# An antibody Fv on a helical-repeat protein: a walk along the interface

Target, a TPR-repeat protein from *Methanothrix harundinacea*: MKRPSEALDCYDVAAGIDPTDGAVWRNRGTILQSLGRLEEAVESYDRALAIDPASADLWYIRGTALDGLMRHEEAIESYDSALAINPGDARSWNRKGDAFYKLGQHRKAVECYDKFIELSSR

Starting antibody Fv, heavy chain (HC) and light chain (LC): VH: EVKLEESGGGLVQPGGSMKLSCAASGFDFSNSRMDWVRQSPEKGLEWVAEITSKSMNYAIHYAESVKGRFTVSRDDSKSSVYLQMNSLRAEDTGIYYCSGPTLKYWGQGTLVTVSA VL: QVVLTQSPGIMSASPGEKVTITCSASSSLIQLYWFQQKPGTSPKLWIYSASNLVSGVPARFRGSGSGTSYSLTISRMEAEDAATYYCQQNFQYPKTFGGGTKLEIK

Predicted starting complex, target first:
Amino acid sequence: MKRPSEALDCYDVAAGIDPTDGAVWRNRGTILQSLGRLEEAVESYDRALAIDPASADLWYIRGTALDGLMRHEEAIESYDSALAINPGDARSWNRKGDAFYKLGQHRKAVECYDKFIELSSR
Amino acid sequence: EVKLEESGGGLVQPGGSMKLSCAASGFDFSNSRMDWVRQSPEKGLEWVAEITSKSMNYAIHYAESVKGRFTVSRDDSKSSVYLQMNSLRAEDTGIYYCSGPTLKYWGQGTLVTVSA
Amino acid sequence: QVVLTQSPGIMSASPGEKVTITCSASSSLIQLYWFQQKPGTSPKLWIYSASNLVSGVPARFRGSGSGTSYSLTISRMEAEDAATYYCQQNFQYPKTFGGGTKLEIK
């Protein structure tokens, strides 16, 4: 997005108009994340999840923002929430493995990568 | 359909340089660690280098035999990984494979021959 | 550096025969992969984390082992199983392969 600050202004206006629109909060979060404003991105994702907690994709994206903040344990919890909804999400398994690896928990990382390999066979 | 396609191999004199490319499609390349592996009759399969994903801060590891001479890099916008090979030696001769994530998928390889 | 030693280097088996290929490591491994390679083709991941068959691998294959001792077993050899098999460890740098076991059909 070559004008992400203008897109953010649009989503701020849209959230003011309808704060119960989960898609507005999700999209606001992705723009904030692209700008490197990761704590604000997580807050926007949390608002979106309060409206629709059954979105595996949203839990996944939240996890990636937490990883960017170096909050790897919280990222794992977010990926686990995504996997509870969609256990076949190879992306979440891969990212969970990376988070465990960064925490020095290599055996748990391998278990996650095994799931990624299994799911990526299809 | 997953595809990995290596290119850039050929004949080169000792001390020369060569750059290999690998174009990837059909999987989540930007979140995948990628490897270069080579094969020769004398040494069999030999791991050369790994470059990790953005989430792993693009960490790089090299085999001792190539450290200081080879450079691995990636361009996530082109779903491509590269191997710059400098100061080539006869023992670098072999088929070079691009592989990932975690050595699951392999290309068909590109032949590098280092000969006077 | 983790050295992987495969045994035997070459073997032949008749159709229906049980085949066992071993891989020993100089130190305990986090995990071990097996690859199959036929002449003129690239290696294929065959077994991951010692015992998990990649999708499409025939059920007659079995991987086993832990620590420093691993094996690949074919319960009944078939002609299509003739190939070179490599063990590989992927998480202890530098990553290393075994020297390979060439399995031929009699």

Everything said here about structure and binding comes from computer predictions; nothing was measured in a laboratory. Residues are numbered sequentially along each chain, not by an antibody scheme.

## The site on the target

TPR repeats are pairs of helices stacked side by side, and the antibody sat almost entirely on helical residues. The target surface there was mixed. Acidic D67, D98, D114 and E118 lay among basic R91, R95, K102 and R107, while Y101, V110, Y113, F116 and I117 offered greasier ground.

In the starting model, CDR-H1 and CDR-H2 of the HC faced target R95, D98 and K102. CDR-H3 reached F116, I117 and S120. The LC covered V110, Y113, D114 and I117. Each variant below was compared with the reference, meaning the best design so far.

## CDR-H2 and CDR-L2

The first variant carried two mutations, HC S55→Y and LC S49→H. HC S55 had packed against target R95, hydrogen-bonded to D98, and made a backbone hydrogen bond to K102. LC S49 had hydrogen-bonded to D114. The variant was a poorer predicted binder, so the reference stayed as it was. HC Y55 now packed on G68 and R95, without the bonds to D98 and K102, while LC H49 kept its bond to D114 and added packing on V110. The bulk of tyrosine may have displaced the small serine's polar contacts, but the two mutations were not separated.

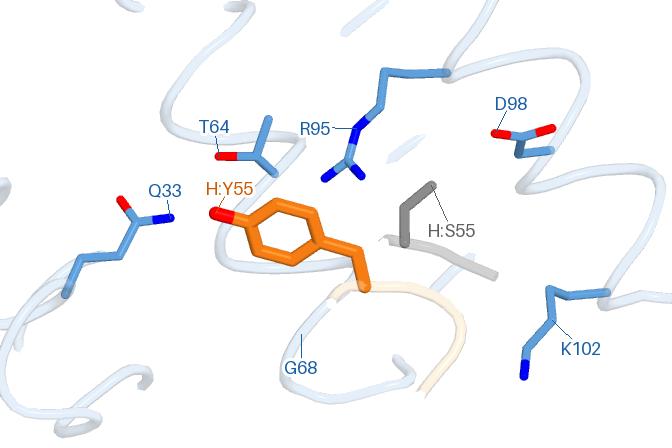
HC S55→Y near target Q33, T64, G68, R95, D98 and K102, with the old side chain gray, the new one orange and the target's residues blue. Here and below, any dashes link polar atoms that lie close in one sampled model; only those that persist from model to model count as bonds in the text.

The next variant had one mutation, LC A50→T, at a position with no steady target contact. It ranked lower than the reference and was not carried forward. T50 made no steady contact either, but its neighbors shifted: LC I30 moved from target V110 to R107, and LC F91 lost its packing on V110 and Y113. The added size and polarity of threonine may have disturbed the loop, an indirect effect at most.

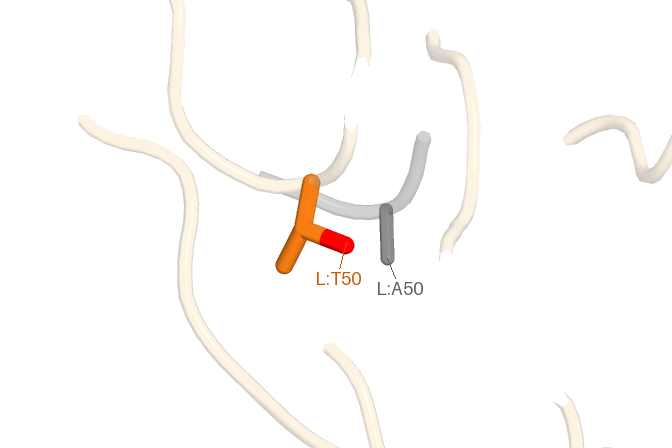
LC A50→T, with no target residue close enough to be drawn.

HC position 55 was then changed again, this time alone, as S55→V from the same starting serine. By the score, this variant was superior, and it became the new reference. V55 packed on target T64 and D67. Around it, HC D28 gained a hydrogen bond to Y60, HC P101 packed on N94 and HC T102 on Y113, while HC N31 lost its bonds to N94 and R95. Valine is compact and greasy, which may have favored packing over the lost polar contacts, though the exchange of contacts does not clearly explain the gain.

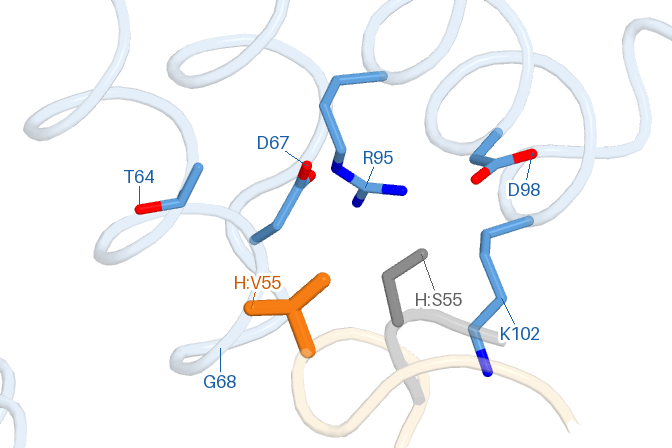
HC S55→V near target T64, D67, G68, R95, D98 and K102.

## CDR-H1 and CDR-H3

Here the mutations were HC R33→Y and HC Y105→L. R33 had formed a salt bridge with target D98, and Y105 a hydrogen bond to S120. The model judged this variant much less likely to bind, and the reference was kept. It gave no dependable placement for the new side chains, so their contacts cannot be read. Leucine's side chain cannot replace the hydrogen bond of Y105, which may have contributed, but the share of each mutation is unknown.

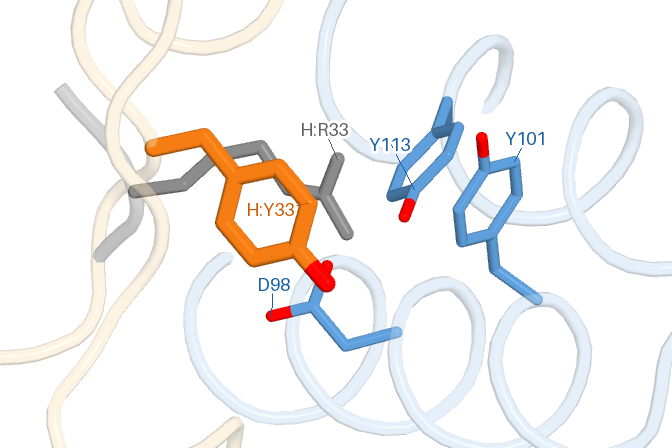
HC R33→Y near target D98, Y101 and Y113.

## The aromatic positions in CDR-H2 and CDR-L3

The next pair was HC M56→F and LC F91→M. HC M56 had packed on target D98 and K102; LC F91 had touched Y101, H106, A109, V110 and Y113. This variant was predicted to bind better and became the reference. HC F56 reached D67, H72, R95, D98 and K102, a wider spread than methionine's. LC M91 kept Y101, H106 and V110, and LC I30 added packing on R107. The broad, flat ring of F56 may have helped, but the pair was tested only together.

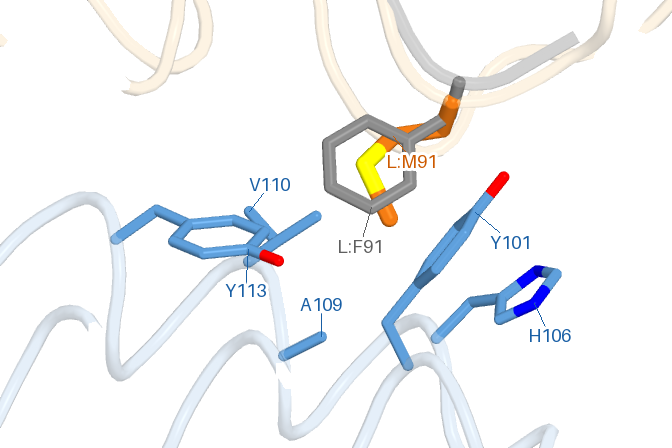
LC F91→M near target Y101, H106, A109, V110 and Y113.

## The middle of the HC

HC R33→N and HC T102→L came next. R33 still held its salt bridge with target D98, and T102 packed on Y113. The result was a better predicted binder, and both mutations were carried forward. N33 made only slight contact with D98, so the salt bridge was gone. L102 packed on Y113 and also on F116. Some contacts disappeared: HC F56 left D67 and H72, and HC P101 left N94. Greasy leucine suits those two aromatic rings, a plausible source of the gain, though N33 cannot be ruled in or out.

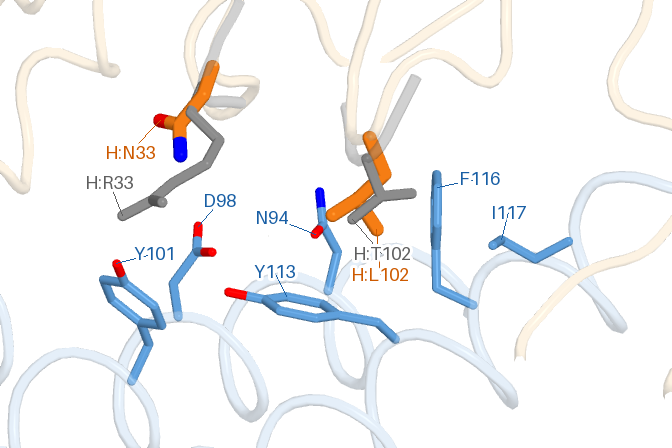
HC T102→L and HC R33→N near target N94, D98, Y101, Y113, F116 and I117.

The following variant combined HC N31→S with L102→T, the latter restoring the earlier threonine. N31 had hydrogen-bonded to target Y60, made a backbone hydrogen bond to R95 and packed on R95; L102 had packed on Y113 and F116. It was inferior by the score, and the reference did not change. S31 kept both hydrogen bonds but not the packing, and T102 kept Y113 but not F116. Both new side chains were smaller, which probably cost contact, though their effects cannot be told apart.

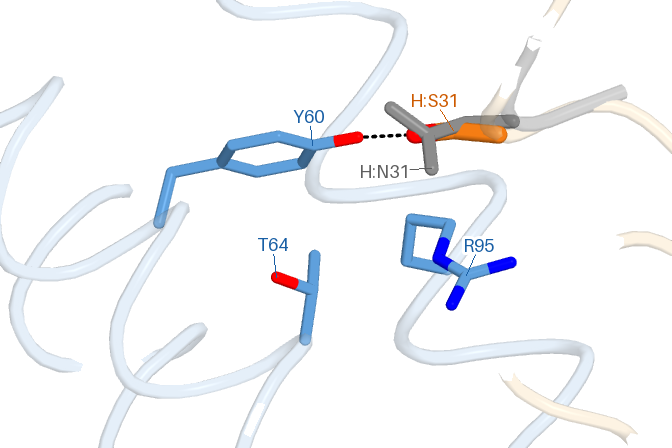
HC N31→S near target Y60, T64 and R95.

## CDR-H2 again, and the LC beside I117

HC F56→V was tried alone. In the reference, F56 packed on target D98 and K102. The two designs ranked about level, and F56 was retained. V56 packed only on K102, but HC N33 gained a hydrogen bond to D98 and HC V55 packed on T64. Those gains may have offset the loss of the ring.

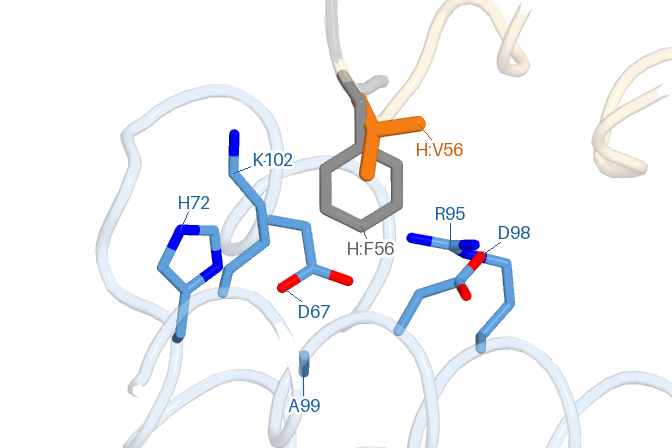
HC F56→V near target D67, H72, R95, D98, A99 and K102.

On the LC, Y33→F removed a single hydroxyl group from a residue that packed on target I117. The variant was less likely to bind, by the model, and was dropped. F33 still packed on I117. The hydroxyl evidently mattered to the prediction, but the contacts do not show why.

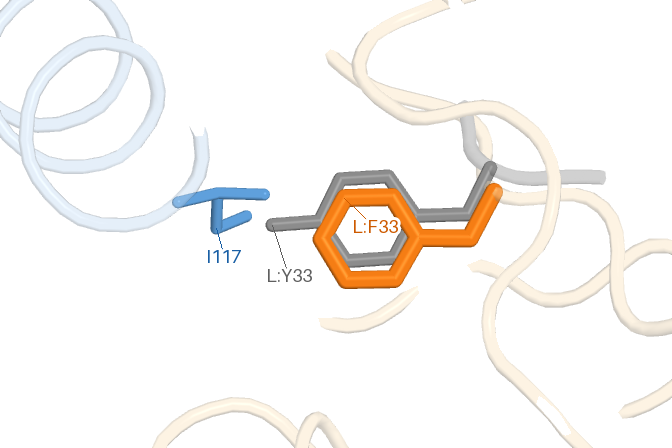
LC Y33→F near target I117.

The same LC position then changed to proline, Y33→P, together with LC S55→G. Y33 had packed on target I117 and S55 on S121. This variant ranked far lower, and the reference stood. P33 had no steady contact, G55 only grazed S121, and LC M91 lost Y113. Losing the aromatic ring beside I117 is a likely part of the cause, but S55→G came with it.

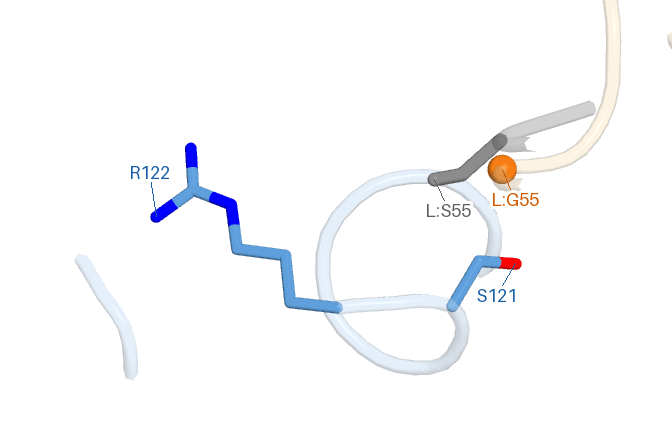
LC S55→G near target S121 and R122.

## CDR-H2 and the edge of CDR-L3

HC V55→S returned position 55 to its original residue, now in changed surroundings. V55 had packed on target D67. The variant was predicted to bind better than the reference and replaced it. S55 hydrogen-bonded to the backbone of T64 and to R95, and still packed on D67. HC S53 also hydrogen-bonded to R95, and HC F56 regained D67 and H72. A small polar side chain plausibly suits this charged, polar patch. Yet valine had beaten serine earlier, when HC 33, 56 and 102 and LC 91 were different, so the preference depended on the neighbors.

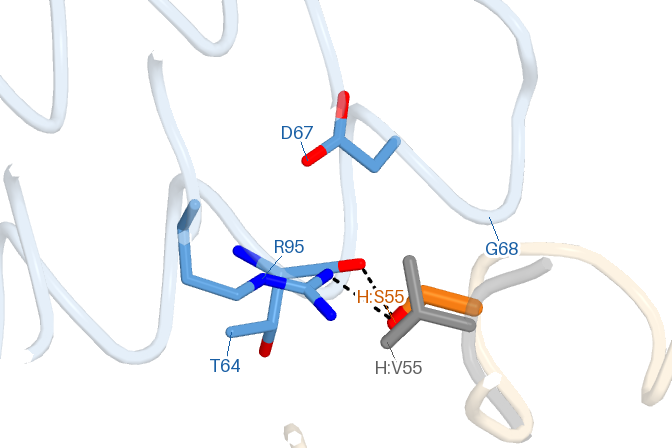
HC V55→S near target T64, D67, G68 and R95.

Two mutations followed: HC F56→V, seen before, and LC Y93→K. F56 now packed on target D67, H72, R95, D98, A99 and K102, and LC Y93 on Y101. The variant was a far poorer predicted binder and was not kept. V56 had no steady contact and K93 barely any with Y101, while HC S55 lost T64 and D67, and HC N31 its packing on R95. The loss of two aromatic rings fits the drop. Since F56→V alone had been neutral beside V55, either Y93→K or the new S55 setting could account for the difference.

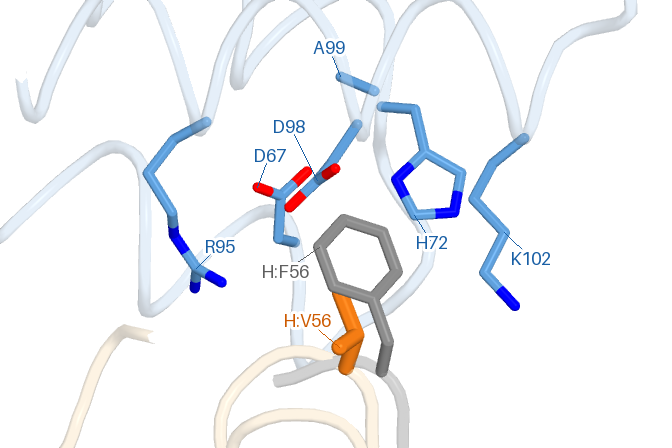
HC F56→V near target D67, H72, R95, D98, A99 and K102.

## CDR-H3, the LC framework and CDR-H1

HC L102→M was tested alone; L102 had packed on target Y113 and F116. The score barely distinguished the two, and leucine remained. M102 kept Y113 but not F116. Both side chains are greasy and of similar size, which may be why the swap mattered little.

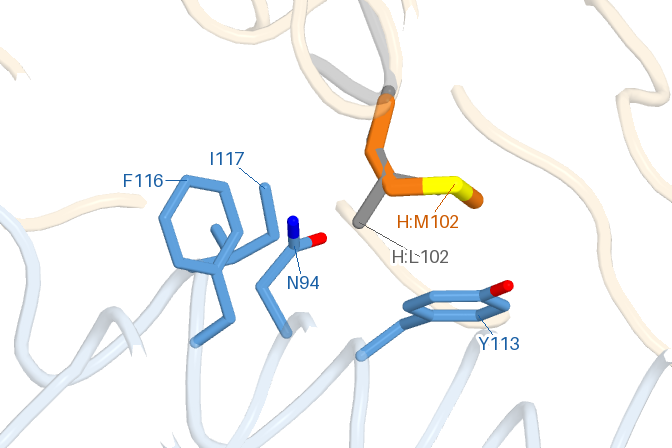
HC L102→M near target N94, Y113, F116 and I117.

LC Y48→F and LC N52→L came as a pair. Y48 had packed on target D114, I117 and E118, and N52 had only brushed D114. By the score, the variant was greatly inferior, and the reference was unchanged. F48 kept all three contacts, while L52 had none that lasted. On the HC, D28 lost Y60 and R91, though S55 gained hydrogen bonds to K102. Both mutations removed polar groups near acidic D114, which may have hurt, but the contacts do not explain so large a drop.

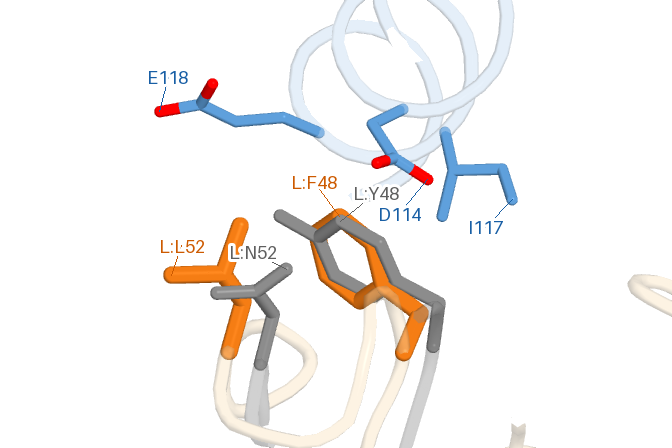
LC Y48→F and LC N52→L near target D114, I117 and E118.

HC N31→R stood alone. N31 had made a backbone hydrogen bond to target R95 and packed on it. The variant was predicted to bind much worse, and N31 was kept. R31 still packed on R95, but the backbone bond was gone, as were HC D28's contacts with Y60 and R91 and HC S53's bond to R95. Two positive charges close together probably repelled each other.

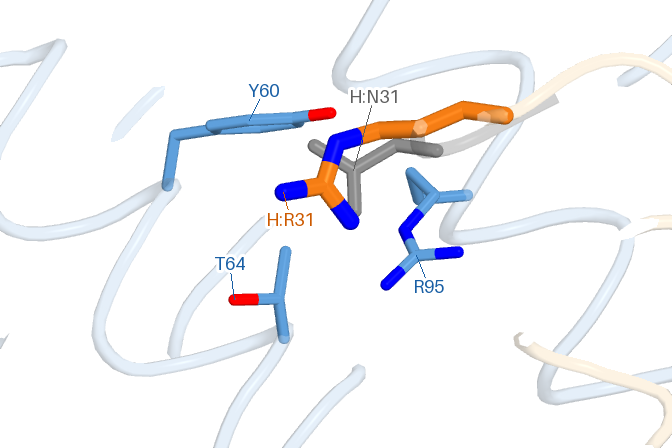
HC N31→R near target Y60, T64 and R95.

## The whole interface

The best design was therefore the one reached with HC V55→S: VH: EVKLEESGGGLVQPGGSMKLSCAASGFDFSNSNMDWVRQSPEKGLEWVAEITSKSFNYAIHYAESVKGRFTVSRDDSKSSVYLQMNSLRAEDTGIYYCSGPLLKYWGQGTLVTVSA VL: QVVLTQSPGIMSASPGEKVTITCSASSSLIQLYWFQQKPGTSPKLWIYSASNLVSGVPARFRGSGSGTSYSLTISRMEAEDAATYYCQQNMQYPKTFGGGTKLEIK

It ranked far higher than the starting design. It differed by HC R33→N, M56→F and T102→L and LC F91→M; HC 55 was serine, as at the start.

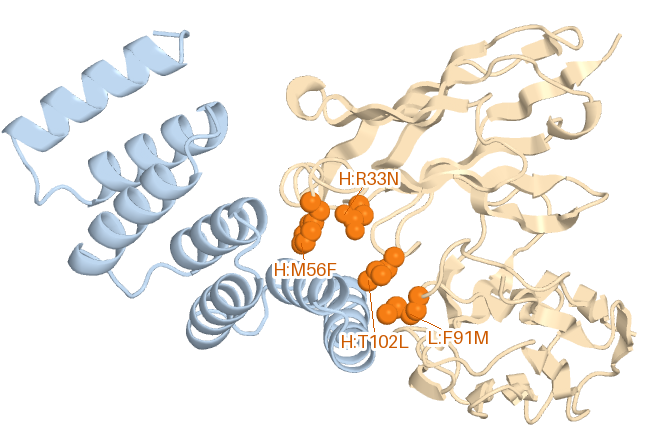
The whole final complex, target pale blue and binder pale orange, with the side chains that differ from the start as orange spheres.

## What this target wants from a binder

The predictions favor a small, uncharged polar residue at HC 31, beside target R95; arginine there was strongly disfavored. At HC 55 they favor something compact, serine or valine depending on the neighbors, while tyrosine fared worse in a paired test. At HC 56, phenylalanine offers wide contact, but valine matched it in one setting, so its value is unsettled.

Over target Y113 and F116, HC 102 suits a greasy side chain, leucine or methionine. HC 33 tolerated losing its salt bridge to D98 when asparagine arrived with L102, so that charge pair does not look essential.

On the LC, the predictions favor keeping tyrosine at 33, hydroxyl included, and alanine at 50. Methionine at 91 served well over Y101, H106 and V110, though it was tested only alongside F56. Y48, N52, S55 and Y93, like HC Y105, are best left alone for now: each was changed only in a pair that ranked far lower, so their separate roles remain open.

Above all, avoid adding positive charge beside R95, and be wary of trading away aromatic or polar groups along the LC edge, even where the contacts seem unchanged.